# Minibinder design against an MPN domain-containing protein

Target, an MPN domain-containing protein: MTYACSAATIGRLSEDIFAHARACHPQECCGLVILTPDDCQYRPCINTSPEPHRHFLITPEDYLSASAAGTIIALVHSHPDGPPELSPADKAAMRHSACSWWLVCGDSIYRFGDENELT

Starting binder, 63 residues: MLLTKKELKELIKEQKKILKEEEGMTEAELEIVVKQFKRKFGDKATKEQVEKFFNAAIHGSNN

Folding the sequences together gives this model.
């Protein structure tokens, strides 16, 4: 389930997300997808985790800036070495975040939460 | 309504406990969040500002 985004917009989001994941490799990338009146945008965030190869921490500053610019519809992070699965900690955080979580692993983006009725 | 310094210290301590216990944040991650809070607000924040800021810290792990 995509949030009112066209196939062309999803393609642009994917390109931005993969570019960010490549730029951060071998560290985890993180970022936010927001819905604005005009389009969906990917906003790359700074991973401030003290252990960024295996963990991410999105700062409150980045999160709140994105929230002010639009509706956060997805949280994005990467697993540079896999697996293509959310960890138990990720699943707990997703349940509290009220948005979909998208995971970059390899050449794919895996989407979680849309089917779980997180609303 | 701005919190007193004592109220602010106690509320920050409570927010750190919540993040540690409910989200599994490490002490190192919590120190980063607190440092960011103090850079933005210093000693002048409302209860709503503190709660909103700490609720916006999101972490995860590759497992």
């Amino acid at each position: 389930m995509t949030y009112a985004c066209s196939a062309a917009t999803i393609g642009r989001l994917s390109e931005d997300i993969f570019a960010h994941a490549r730029a951060c490799h071998p560290q985890e990338c993180c970022g936010l997808v927001i819905l604005t009146p005009d389009d969906c945008q990917y906003r790359p965030c700074i991973n401030t985790s003290p252990e960024p190869h295996r963990h991410f921490l999105i700062t409150p500053e980045d999160y709140l800036s994105a929230s002010a610019a639009g509706t956060i519809i997805a949280l994005v992070h990467s697993h540079p070495d896999g697996p293509p699965e959310l960890s138990p900690a990720d699943k707990a955080a997703m349940r509290h975040s009220a948005c979909s979580w998208w995971l970059v692993c390899g050449d794919s983006i895996y989407r979680f939460g849309d089917e779980n009725e997180l609303t | 309504m701005l919190l007193t310094k004592k109220e602010l210290k106690e509320l920050i301590k409570e927010q750190k406990k919540i993040l540690k216990e409910e989200e599994g944040m490490t002490e190192a991650e919590l120190e980063i969040v607190v440092k960011q809070f103090k850079r933005k607000f210093g000693d002048k924040a409302t209860k709503e500002q503190v709660e909103k800021f700490f609720n916006a810290a999101i972490h995860g792990s590759n497992n």

## The site

The binder has three helices and a short strand, whose residues I58, G60 and N62 form backbone hydrogen bonds with target I58, F56 and R54. Binder helix 2 lies across target P50, L57 and T59, helix 3 meets target P60, Y63 and L64, and helix 1 reaches target H96.

All structures and binding effects here are model predictions, and experiments might show something different. Each step makes one edit to the binder, starting from the best design so far, and is compared with that design.

## Helices 2 and 1

Step 1 is Q36E, at a glutamine that rests against target T59. Predicted affinity is about the same, and the edit is not kept. The glutamate still touches T59 and hydrogen-bonds to the backbone of target E61, but repulsion from that residue's negative charge may cancel any benefit.

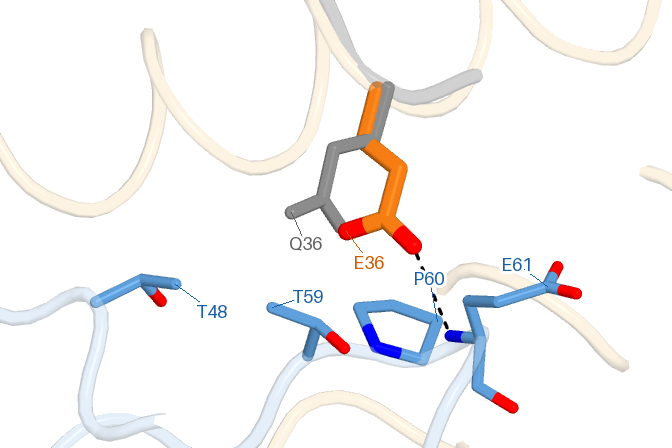
Q36E near target T59, P60 and E61, with the old side chain gray, the new one orange and target residues blue. Each close-up shows one of several predicted models, with close polar atoms joined by dashes; the text counts only contacts that most of the models share.

Step 2, I32T, changes an isoleucine lying against target T48 and L57. Predicted binding is essentially unchanged, so I32 stays. Threonine keeps the L57 contact, perhaps because it shares isoleucine's branched shape. Nearby, binder Q36 gains a hydrogen bond to target T48, while binder R39 loses its salt bridge to target E61.

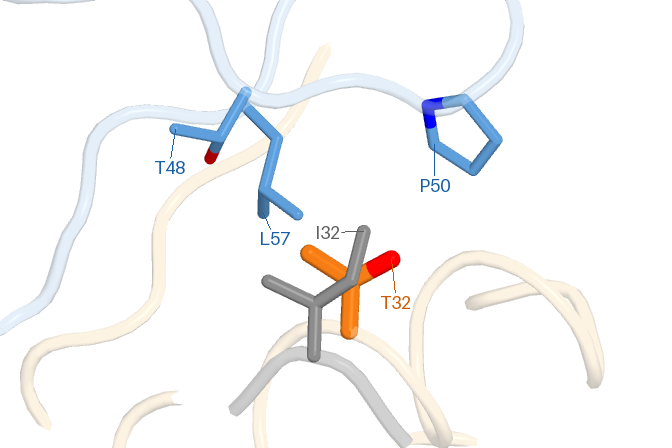
I32T beside target T48, P50 and L57.

Step 3, E23F, replaces a glutamate that hydrogen-bonds to target H96. The edit is computed to be roughly neutral and is set aside. The ring touches target A92, A93 and H96, but contacts lost by binder I32 and H59 may offset this.

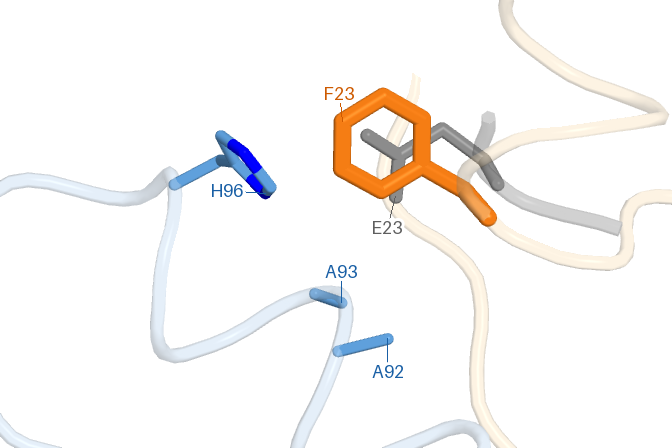
E23F beside target A92, A93 and H96.

## The strand and the loop before it

Step 4 is A57I, at a loop alanine that touches target P60. The variant is predicted to bind more weakly and is dropped. Isoleucine still meets P60, but binder I32 leaves target L57 and the binder's R39 salt bridge disappears, suggesting that the added bulk shifts helix 2.

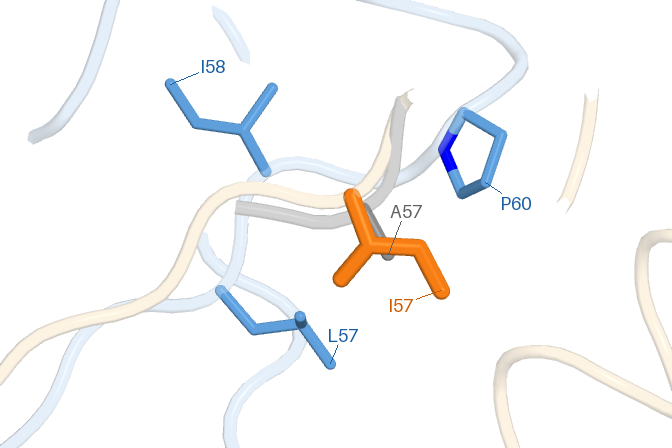
A57I near target L57, I58 and P60.

Step 5, G60F, adds a side chain where glycine pairs with the backbone of target F56. Predicted affinity is lower, and G60 stays. The ring reaches target L32, I58, Y63 and L75, but the backbone hydrogen bond is lost. Making room for it probably disturbs the strand pairing.

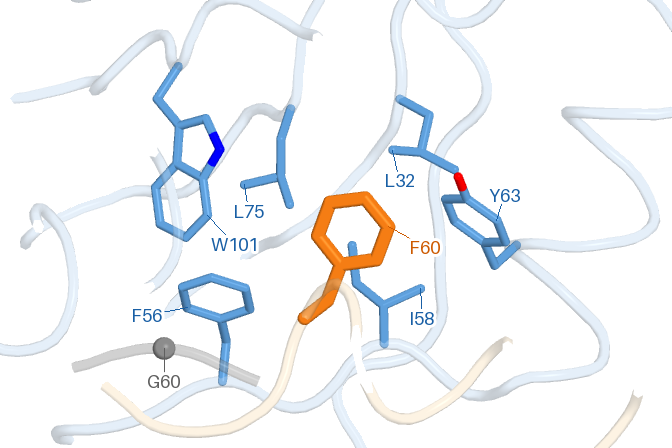
G60F, with the old binder laid onto the new pose, among target L32, F56, I58, Y63, L75 and W101.

Step 6 is I58K. This binder isoleucine pairs with the backbone of target I58 and contacts target Y63, L75 and W101. The variant is predicted to bind more tightly and becomes the best design so far. Lysine keeps the pairing and the Y63 and L75 contacts, presumably through the hydrocarbon part of its side chain. Binder V33 gains contact with target L57, but other interactions go, including the binder's R39 salt bridge, so the contacts do not clearly explain the gain.

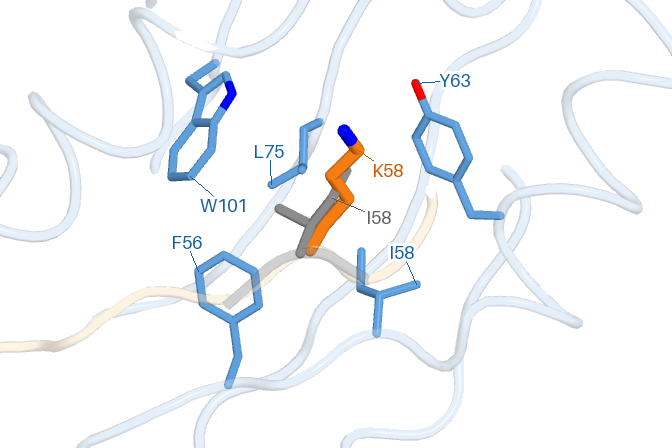
I58K among target I58, Y63, L75 and W101.

## Around target P60 and L57

Step 7, A56F, enlarges an alanine nestled against target P60, Y63 and L64. Predicted binding is far weaker, and the edit is discarded. The binder can no longer be placed reliably on the target, likely because a ring cannot fit where the helices approach so closely.

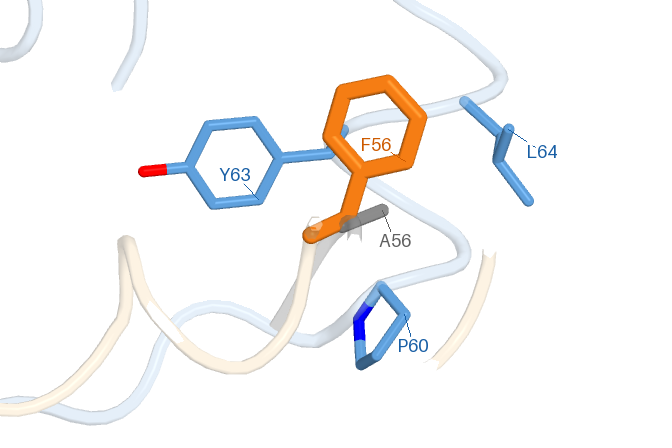
A56F beside target P60, Y63 and L64.

Step 8 is I32W, at an isoleucine now touching target P50 and L57. The result is a much poorer predicted binder, so I32 remains. Tryptophan keeps only L57, and binder Q36 loses target T59. The large ring may keep helix 2 from seating closely.

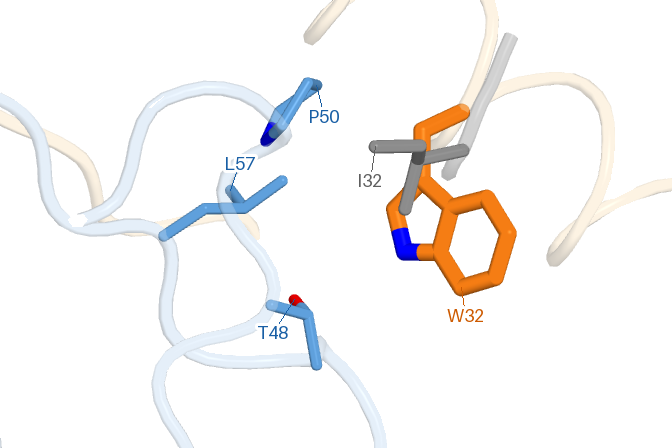
I32W near target T48, P50 and L57.

Step 9, H59F, replaces a histidine that only grazes target F56, L57, A93 and W101. Predicted affinity is higher, and the edit is carried forward with I58K. Phenylalanine settles against L57, plausibly a better match for that nonpolar side chain. Binder E29 also gains hydrogen bonds to target S49 and H55, and binder V33 reaches target P60.

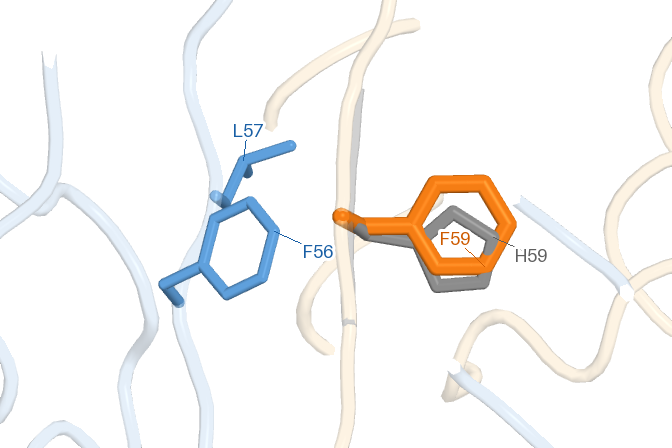
H59F beside target F56 and L57.

Step 10, A57R, returns to the alanine against target P60. The edit is computed to be strongly unfavorable and is dropped. No reliable bound arrangement emerges, and a long, charged side chain probably suits this tight, nonpolar spot poorly.

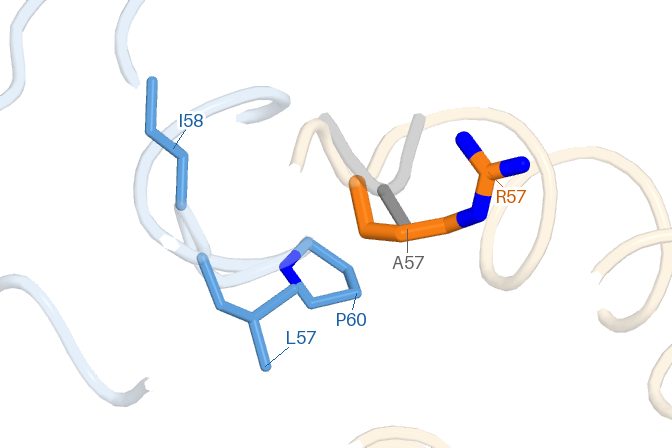
A57R near target L57, I58 and P60.

## The strand tip and helices 2 and 3

Step 11 is N62Y. The asparagine pairs with the backbone of target R54, touches target R54 and H79, and hydrogen-bonds to the backbone of target G82. Predicted binding is weaker, so N62 stays. Tyrosine retains the R54 interactions but loses H79 and G82, suggesting that the short amide fits this polar corner better.

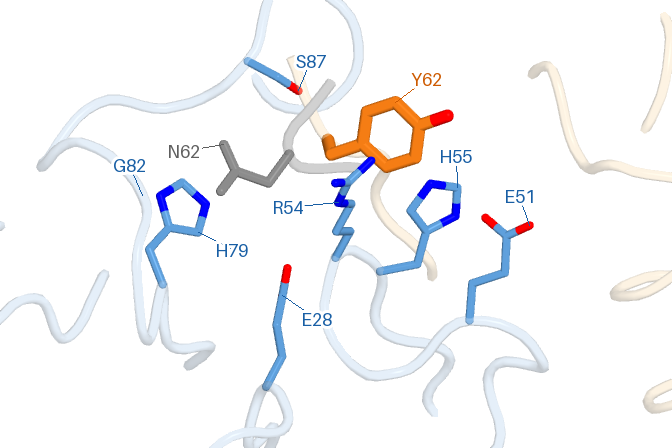
N62Y among target residues including R54, H79 and G82.

Step 12, V33R, changes a valine in contact with target L57 and P60. Predicted affinity is far lower, and the edit is not kept. The binder's placement becomes uncertain, possibly because arginine forces bulk and charge into a nonpolar patch.

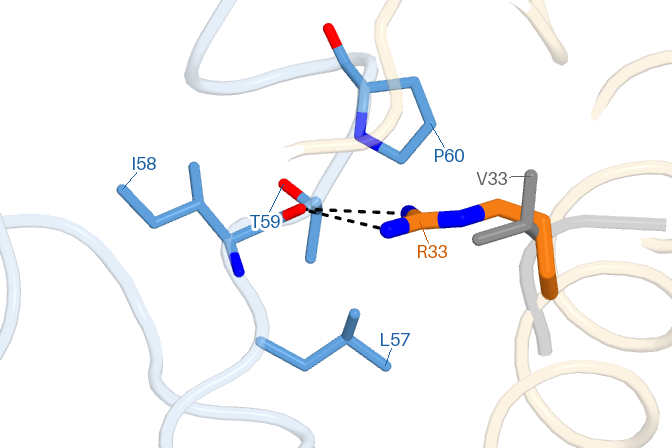
V33R near target L57, I58, T59 and P60.

Step 13 is K52L, at a lysine that leans on target L64. The variant is a poorer predicted binder and is set aside. Leucine makes only glancing contact with L64, so its greater hydrophobicity appears to buy no useful packing.

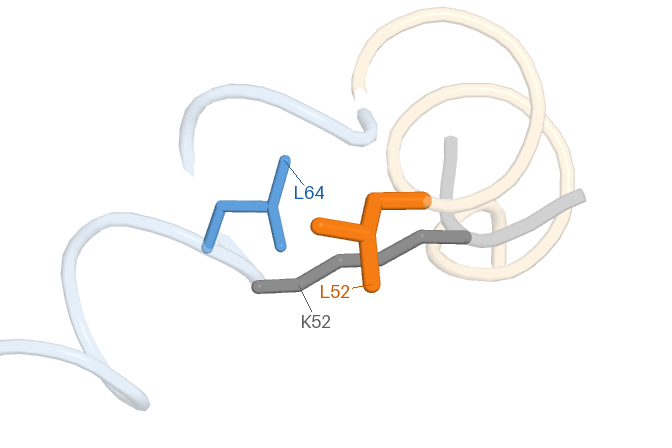
K52L beside target L64.

Step 14, E29G, removes a side chain that hydrogen-bonds to target S49 and H55 and touches target L57. Predicted affinity hardly moves, and E29 stays. Glycine just brushes target P50 and L57, while binder E22 and F59 gain contacts with target H96 and H55, respectively. Either these compensate or the glutamate's hydrogen bonds contribute little.

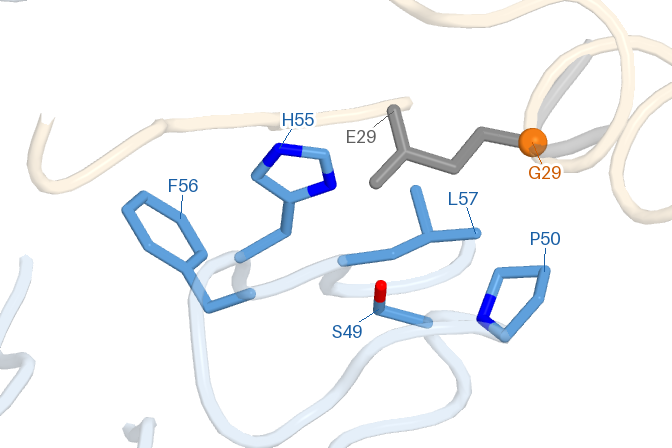
E29G near target S49, P50, H55 and L57.

## The loop and the helical faces

Step 15, A57S, adds a hydroxyl to the alanine facing target P60. The variant is predicted to bind much more weakly and is discarded. Serine scarcely reaches target I58 and P60. Taken with isoleucine and arginine, this suggests the position needs a side chain that is both small and nonpolar.

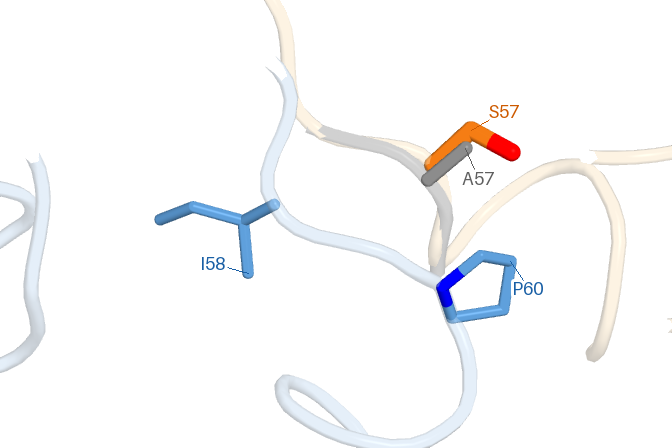
A57S beside target I58 and P60.

Step 16 is K52N, again at the lysine on target L64. The edit is computed to be about neutral and is not adopted. Asparagine makes no lasting contact with the target. Contact with L64 from here thus seems dispensable, and its loss alone does not explain the K52L result.

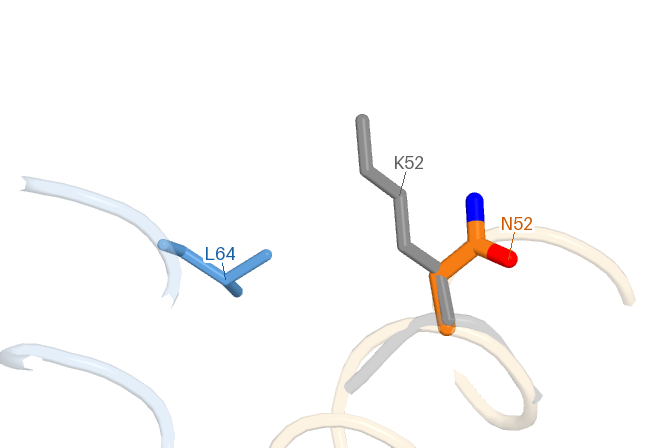
K52N beside target L64.

Step 17, I32N, replaces the isoleucine against target P50 and L57. Predicted binding is much weaker, so I32 is retained. The binder has no dependable placement on the target. Since threonine is tolerated in the starting design and tryptophan fares badly later, the position may need a compact, β-branched side chain with some nonpolar surface.

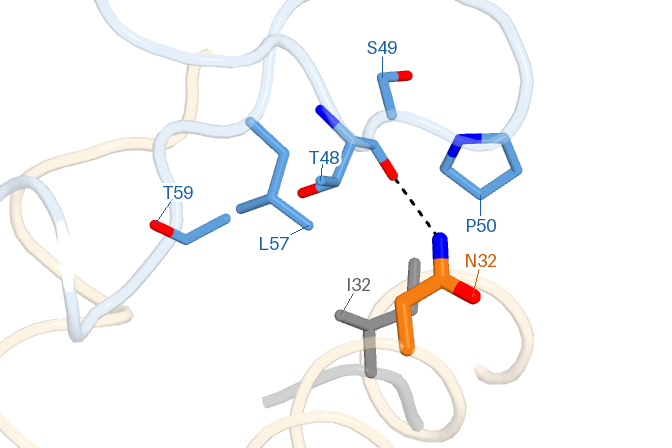
I32N among target T48, S49, P50, L57 and T59.

Step 18 tries E23F again, now with K58 and F59 in the binder and the glutamate touching target H96 without a hydrogen bond. Predicted binding is stronger, and the edit is kept. The ring lies against H96, while binder V33 loses target L57. Unlike in step 3, there is no hydrogen bond to give up, which may matter, though the contacts do not settle why the outcomes differ.

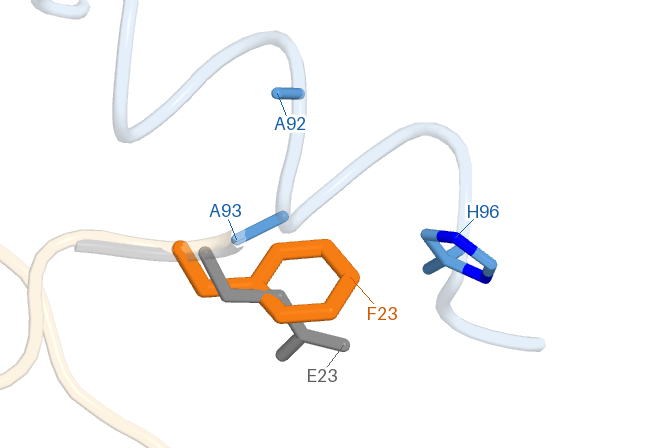
E23F near target A92, A93 and H96.

## The whole interface

The best design overall carries E23F, I58K and H59F. It is predicted to bind far more tightly than the starting design, and its interface is modelled with confidence.

Final binder: MLLTKKELKELIKEQKKILKEEFGMTEAELEIVVKQFKRKFGDKATKEQVEKFFNAAKFGSNN

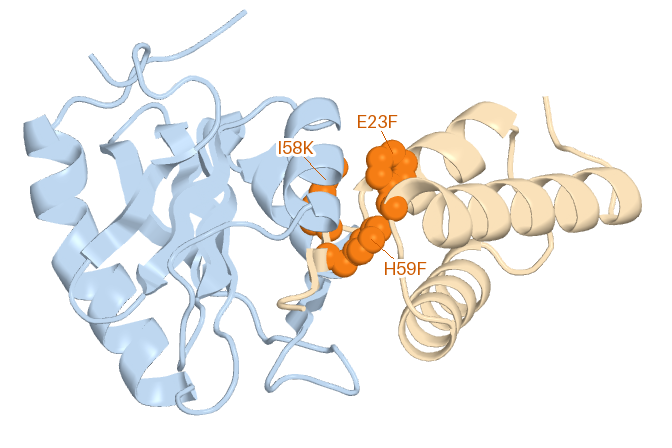
The final complex, with the target pale blue, the binder pale orange and the side chains changed by E23F, I58K and H59F as orange spheres.

The predictions favor a binder whose residues 58, 60 and 62 pair with the backbone of target I58, F56 and R54. Along this strand they prefer lysine at 58 against target Y63 and L75, phenylalanine at 59 on target L57, glycine at 60, and asparagine at 62 near target H79 and G82.

Around target L57 and P60, they favor a close fit of compact, nonpolar binder side chains: alanine at 56 and 57, isoleucine at 32 and valine at 33. Phenylalanine at binder position 23, against target H96, is favored with K58 and F59 present but is neutral in the starting design. Binder positions 29, 36 and 52 are more forgiving, accepting glycine, glutamate and asparagine, respectively, although leucine at 52 is disfavored.

In the binder, the predictions argue against large rings at 32, 56, 60 and 62, arginine at 33, asparagine at 32, and added bulk or polarity at 57.